The target is a calcium-binding protein.

Target sequence: MTERDEEREERIKMEIIVDAYTQDEQAMGWHIYLEEMMDFPFEVRCIDEQEVSPLEEGETVRVIGKPSSEPSLRQQFVTIEWNDREFGVPLSQLEPVEASADTEQAVADWHYWLER

Starting binder sequence: RLEELLRELRERNPDAYEEFRKYFPLFPNDDDLIRFIEFFAKNLIYLENFLRLNPDDDDDDGDDDDGRDRRRRRLIRFMLRQIARMFRRRRRRR

The two are predicted to dock like this:
Amino acid sequence: MTERDEEREERIKMEIIVDAYTQDEQAMGWHIYLEEMMDFPFEVRCIDEQEVSPLEEGETVRVIGKPSSEPSLRQQFVTIEWNDREFGVPLSQLEPVEASADTEQAVADWHYWLER
Amino acid sequence: RLEELLRELRERNPDAYEEFRKYFPLFPNDDDLIRFIEFFAKNLIYLENFLRLNPDDDDDDGDDDDGRDRRRRRLIRFMLRQIARMFRRRRRRR
């Protein structure tokens, strides 16, 4: 089990998904939080290859936004720019590279949530 | 400007507008309210796509037109609470 982080636990329960009683509300709370807290654009590195994404492990790309067109109950997507193309990839496969403190916090919160 | 954003919201999403207007007193200046409504409008697009792509797991089929409307309104109210809370936090940090 990943080491418990009390500050992150508090933030998730009391800010990100506060008053969320359904899976719908939890997903929406995360979408709102992640979109607001991440400072676009920022660089990321792919840390996990997934079938829904063309990214290879170790590849560095730039996140330019969060899409409104790819809502999901279990995943949070971000829009990347790659070779003049834009498409959505799961945030779960990404790790920020020298992003702002708010951005690093938001991504780390999402990774922590996923490992619970 | 603000009046145009409010009119568009009311015309396109009257139920969302009715919930949104309850938040007017929380914003002492037009610039903050404009940012709020712009963020809210963007998230309404997400909500519409969310409802279409994730049809509810709810209880019943036959008489659930009211259930779908209640789900939509619940999610709109939830969304507004979350956005307002975040905008209040960011304002304090500045």

All structures and binding effects here are computed rather than measured, and they may be mistaken.

The first step is Leu53Phe + Leu75Met, with the starting binder as the parent. Leu53, in binder helix 3, rests on target Pro71, while Leu75, in helix 4, lies against target Asp24, Glu25 and Met28. Predicted binding is essentially unchanged, so the parent stays. Both new side chains keep the same partners, suggesting some latitude in which hydrophobic group fills these spots.

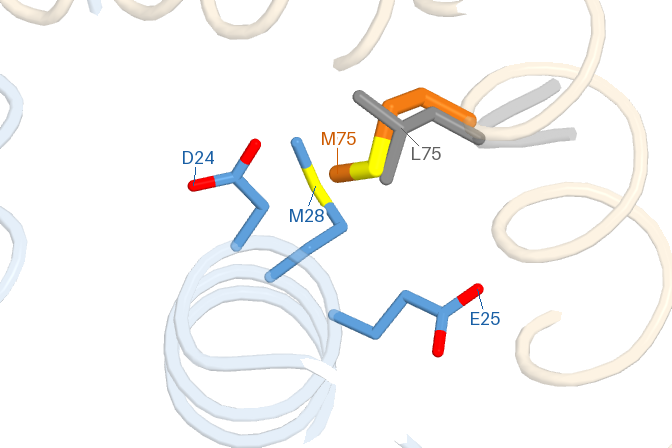
Leu75Met beside target Asp24, Glu25 and Met28, with the old side chain gray, the new one orange and target residues blue. Dashes in these pictures mark polar contacts in a single prediction; the description keeps to bonds found in a majority of the models.

Next comes Arg71Tyr + Arg74Glu, in helix 4, where the arginines form salt bridges with target Asp24 and Glu25 respectively. The predicted effect is negative. Tyr71 still hydrogen-bonds to Asp24, but Glu74 finds no lasting partner. Removing positive charge and adding an acid probably suits this acidic patch poorly.

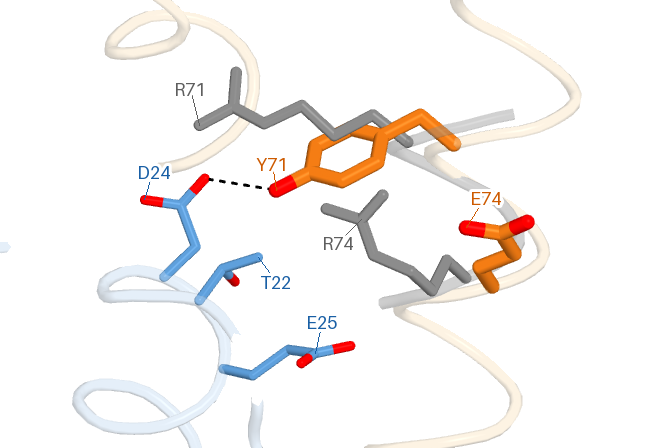
Arg71Tyr + Arg74Glu near target Thr22, Asp24 and Glu25.

Tyr46His + Leu47Gln alters helix 3, where Tyr46 contacts target His31, Ser68 and Pro71, and Leu47 touches target Met28. This variant is expected to be a weaker binder. His46 reaches Met28, His31, Glu70 and the Ser68 backbone but loses Pro71, while Gln47 stays on Met28. More polar side chains may cover these nonpolar surfaces less well.

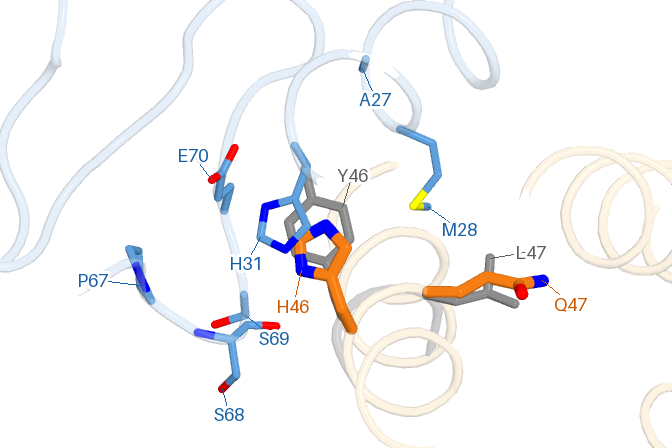
Tyr46His + Leu47Gln with target Met28, His31, Ser68 and Glu70.

In Arg81Lys + Arg93Lys, both in helix 4, the first arginine only grazes target Asp19 and the second pairs with target Asp102. The computed effect is neutral. Lys81 remains marginal and Lys93 has no stable contact, so the bridge to Asp102 appears dispensable.

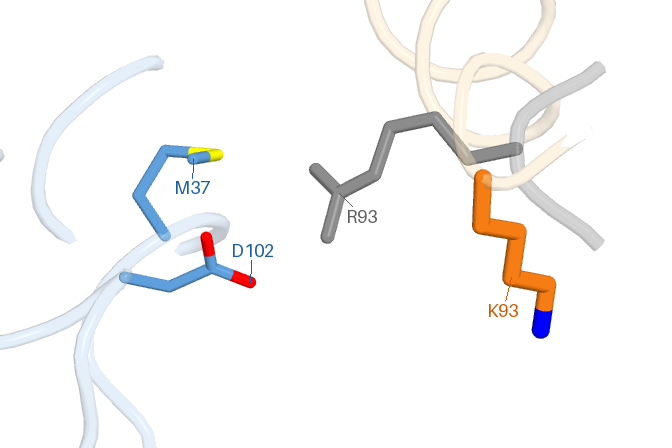
Arg93Lys with target Met37 and Asp102.

Ile83Trp + Arg93Phe replaces the helix 4 isoleucine that sits on target Ile32, along with the same partner of Asp102. Predicted binding hardly moves. Trp83 spans target Ile32 and Glu36, and Phe93 brushes Glu36, but binder Phe39 and Lys42 lose packing contacts. The added bulk may simply trade one contact for another.

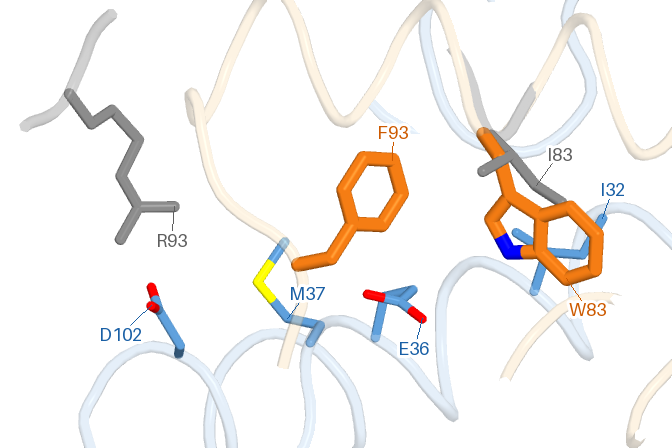
Ile83Trp + Arg93Phe near target Ile32, Glu36, Met37 and Asp102.

The next step, Tyr46Leu + Arg71Val, changes the ring against target His31, Ser68 and Pro71 and the arginine bridging to target Asp24. It is computed to be unfavorable. Leu46 keeps those three partners, whereas Val71 has none, and binder Phe50 and Leu75 also slip off Asp24. The missing salt bridge is a plausible cause, though the lost ring could matter too.

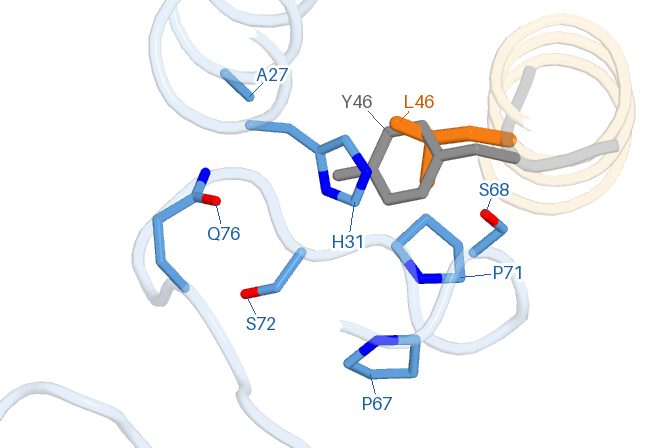
Tyr46Leu among target His31, Ser68 and Pro71.

Phe50Asp + Arg90Leu involves both helices. Phe50, in helix 3, nestles among target Asp24, Ala27, Pro71 and Leu73, and Arg90, in helix 4, holds target Glu36 through packing, a salt bridge and a backbone hydrogen bond. The predicted effect is strongly negative. The complex cannot be modelled reliably, so there are no new contacts to read. An acid in a largely hydrophobic site beside Asp24 is likely costly, as losing the Glu36 bridge may be.

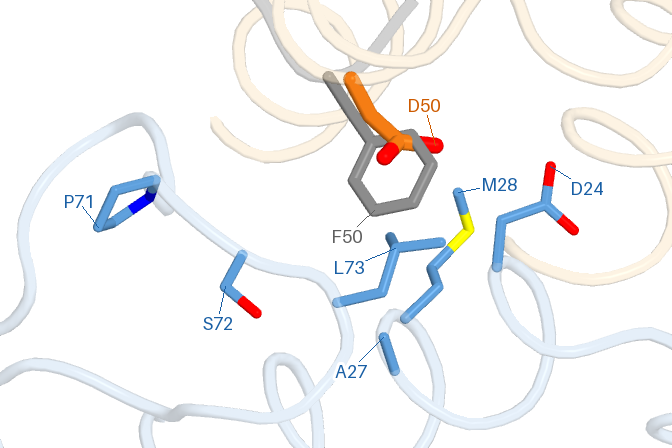
Phe50Asp at the site formed by target Asp24, Ala27, Pro71 and Leu73.

Phe50Tyr + Arg81Gln revisits that ring and the arginine at the fringe of target Asp19. The variant is expected to bind about as well as the parent, which is still the starting design. Tyr50 keeps target Pro71 and Leu73 and adds a hydrogen bond to Asp24, while Gln81 stays peripheral. The site seems to accept a hydroxyl as long as the ring remains.

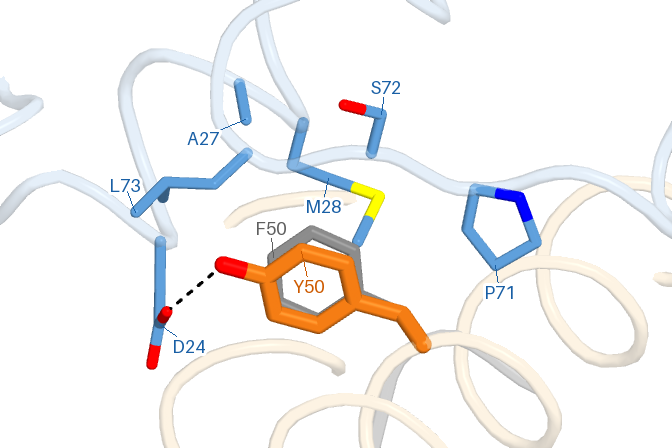
Phe50Tyr with target Asp24, Ala27, Pro71 and Leu73.

With Leu75Phe + Arg93Tyr, the outgoing residues are the leucine on target Asp24, Glu25 and Met28 and the arginine paired with target Asp102. The swaps are predicted to weaken binding. Phe75 has the same neighbors and Tyr93 has no settled partner, so the contacts offer little explanation. Since position 93 tolerated earlier changes, a rigid ring at 75 is the likelier culprit.

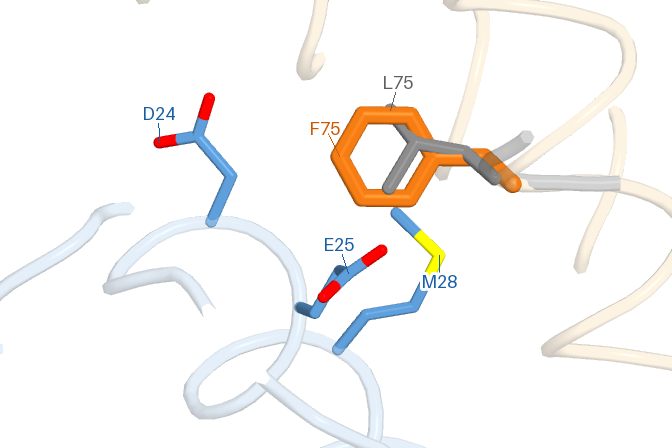
Leu75Phe against target Asp24, Glu25 and Met28.

Phe50Tyr + Asn54Phe combines the ring between target Asp24 and Pro71 with a swap in the loop after helix 3, where Asn54 touches only target Leu73. The predicted effect is positive, and this design becomes the parent. Tyr50 hydrogen-bonds to Asp24 and reaches target Met28, while Phe54 spreads over target Pro71, Ser72 and Leu73. Because Phe50Tyr made little difference alongside Arg81Gln, the gain probably comes from Phe54 covering this partly hydrophobic loop.

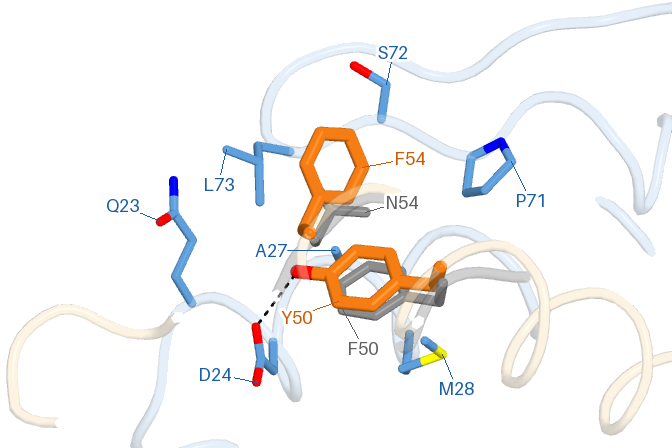
Phe50Tyr + Asn54Phe with target Asp24, Met28, Pro71, Ser72 and Leu73.

Phe78Tyr + Met86Arg follows, in helix 4. Phe78 lies on target Ala20, Glu25, Met28 and Gly29, and Met86 on target Ile32 and Glu36. The result is expected to be a stronger binder, and both swaps are carried forward into a new parent. Tyr78 hydrogen-bonds to the backbone of target Val18. Arg86 forms salt bridges with target Glu15 and Glu36 and leans on Tyr33. A long, positive side chain seems well suited to lie between two acids, although this step cannot separate the swaps.

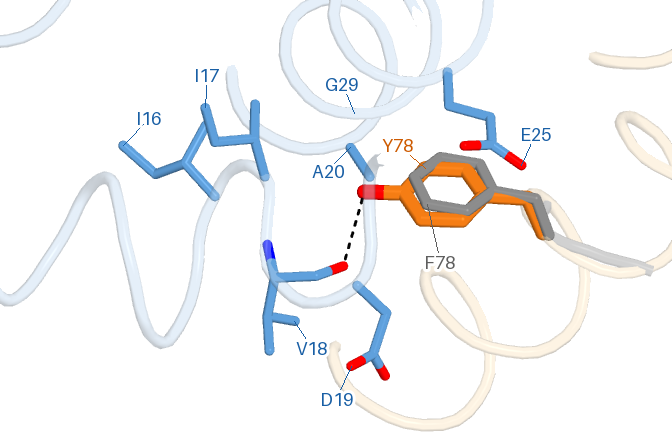
Phe78Tyr beside target Val18, Asp19, Ala20 and Glu25.

Tyr46Phe + Asp58Glu takes the hydroxyl off a ring that now contacts target Met28, His31, Ser68 and Pro71, and lengthens a binder loop residue with no regular target contact. No real change in binding is predicted. Phe46 retains every partner and Glu58 remains unengaged, so the hydroxyl at 46 looks optional.

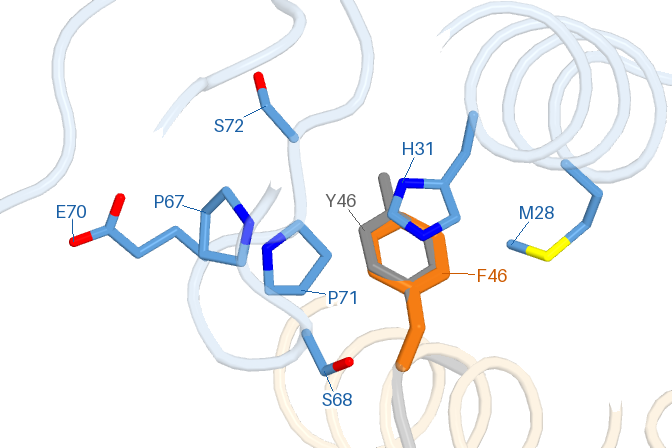
Tyr46Phe among target Met28, His31, Ser68 and Pro71.

In Tyr46Phe + Tyr78Phe, the same swap at 46 accompanies removal of the hydroxyl that bonds to the target Val18 backbone. The computed outcome is about level with the parent. Phe78 still covers target Ala20, Glu25 and Met28, and binder Gln82 shifts from the backbone of target Glu15 and Ile16 to that of Val18. This points to Arg86 as the main source of the earlier gain.

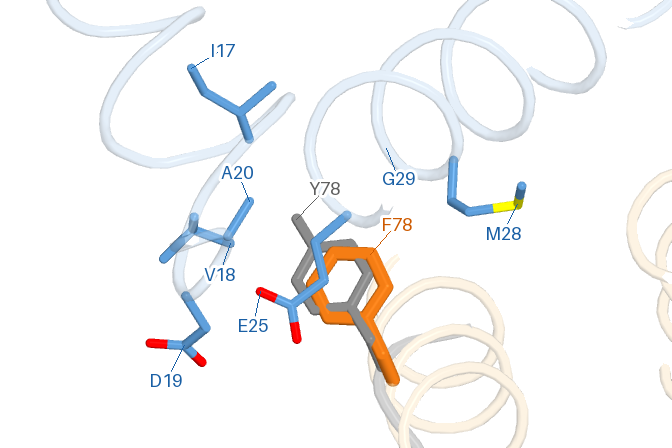
Tyr78Phe with target Val18, Ala20, Glu25 and Met28.

Phe54Leu + Arg86Leu exchanges the ring on target Pro71, Ser72 and Leu73 and the arginine between target Glu15 and Glu36. The pair is computed to be unfavorable. Leu54 no longer holds the target loop, and Leu86 touches target Ile32, Tyr33 and Glu36 but cannot form salt bridges. Either loss could explain why hydrophobic character alone falls short.

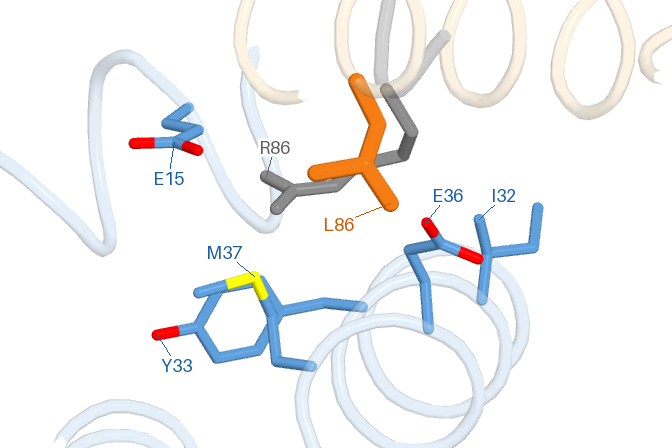
Arg86Leu near target Glu15, Ile32, Tyr33 and Glu36.

Leu53Ile + Arg86Gln changes the leucine on target Pro71 and, again, the arginine bridging target Glu15 and Glu36. A weaker binder is expected. Ile53 stays on Pro71, and Gln86 keeps the packing against target Tyr33 and Glu36 without the salt bridges. That implicates the charge at 86, though isoleucine's different shape may contribute.

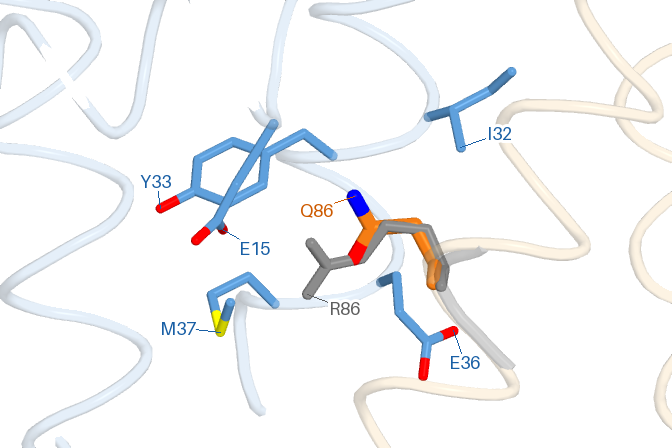
Arg86Gln with target Glu15, Tyr33 and Glu36.

Then comes Phe54Val + Leu75Tyr, replacing the ring over target Pro71, Ser72 and Leu73 and the leucine now against target Asp24 and Glu25. This is predicted to weaken binding greatly. Val54 falls out of contact. Tyr75 hydrogen-bonds to Asp24, but binder Arg71 loses its salt bridge there, and binder Asn43 its hydrogen bond to target His31. An uncovered loop and a ring that disturbs its neighbors may compound each other.

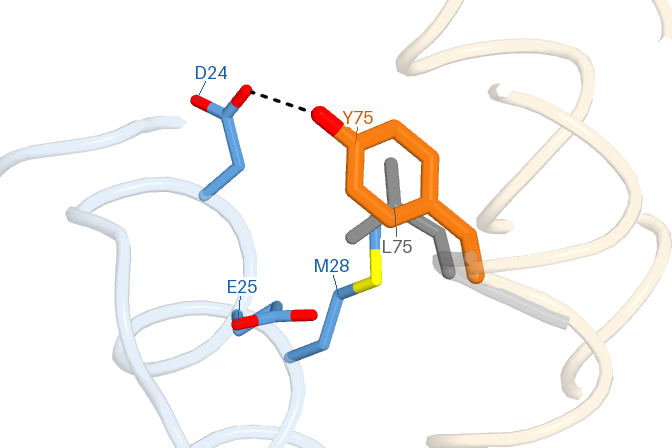
Leu75Tyr against target Asp24, Glu25 and Met28.

Tyr46His + Arg81Lys concerns the ring on target Met28, His31, Ser68 and Pro71 and the arginine skimming target Asp19. The predicted effect is negative. Lys81 gains a salt bridge to Asp19, but His46 keeps only His31 and Ser68. Arg81Lys was tolerated before, so the smaller, more polar ring is probably responsible; both His46 variants lose its contact with Pro71.

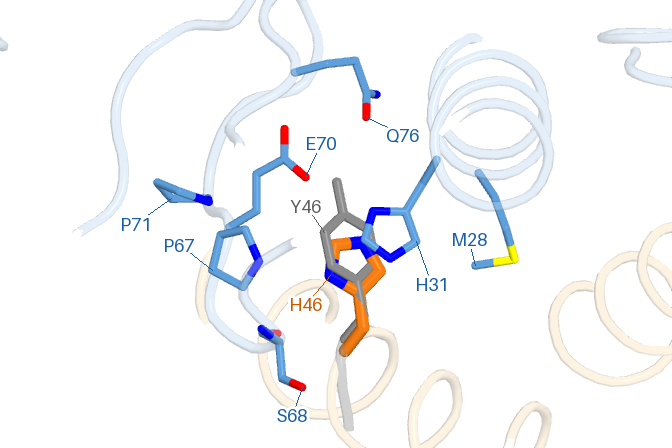
Tyr46His with target Met28, His31, Ser68 and Pro71.

Ile34Glu + Tyr78Phe alters a helix 3 residue with no persistent target contact and the tyrosine bonded to the target Val18 backbone. Computed binding is much the same, and the parent stays. Glu34 remains off the interface, Phe78 keeps the ring's packing, and binder Gln82 again takes up Val18, which may compensate for the missing hydroxyl.

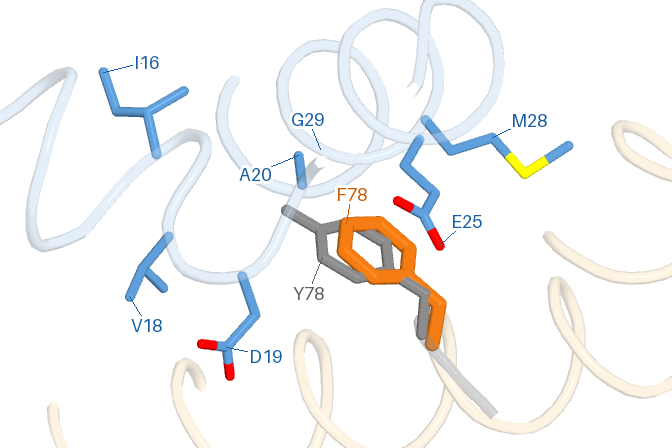
Tyr78Phe beside target Val18, Asp19, Ala20, Glu25 and Met28.

The best design overall carries Phe50Tyr + Asn54Phe + Phe78Tyr + Met86Arg. It is predicted to bind far more strongly than the starting design, and its interface is modelled with confidence.

Final binder sequence: RLEELLRELRERNPDAYEEFRKYFPLFPNDDDLIRFIEFFAKNLIYLENYLRLFPDDDDDDGDDDDGRDRRRRRLIRYMLRQIARRFRRRRRRR

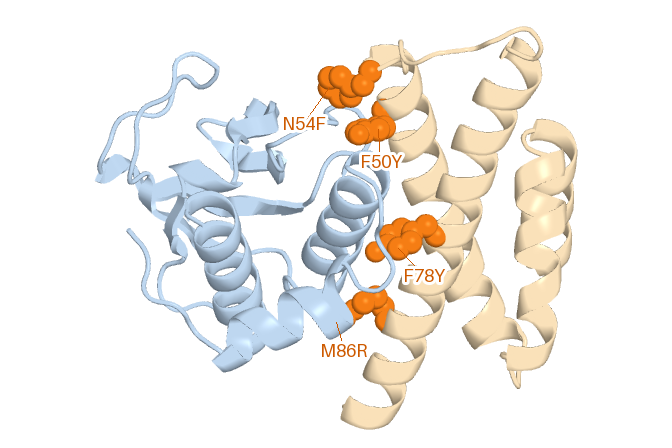
The whole final complex, with the target pale blue, the binder pale orange and the side chains that differ from the start as orange spheres.

Against this target, the predictions favor aromatic cover over the nonpolar patches and positive charge facing the acids. Binder positions 46, 50 and 54 carry the surface running from target Met28 and His31 to Pro71 and Leu73, with phenylalanine or tyrosine at 46 and 50 and phenylalanine at 54. Either ring serves at 78, over target Ala20 and Glu25. Arginine is favored at 86, between target Glu15 and Glu36, and the arginines at 71, 74 and 90 appear worth keeping opposite target Asp24, Glu25 and Glu36. Position 75 seems to prefer leucine or methionine, while 34, 58, 81 and 93 look permissive.

The predictions argue against histidine at 46, acids at 50 or 74, smaller aliphatic residues at 54, aromatic rings at 75 and neutral residues at 71 or 86. Because the swaps came in pairs, each of these preferences is an inference, and the firmest are those that recur with different partners.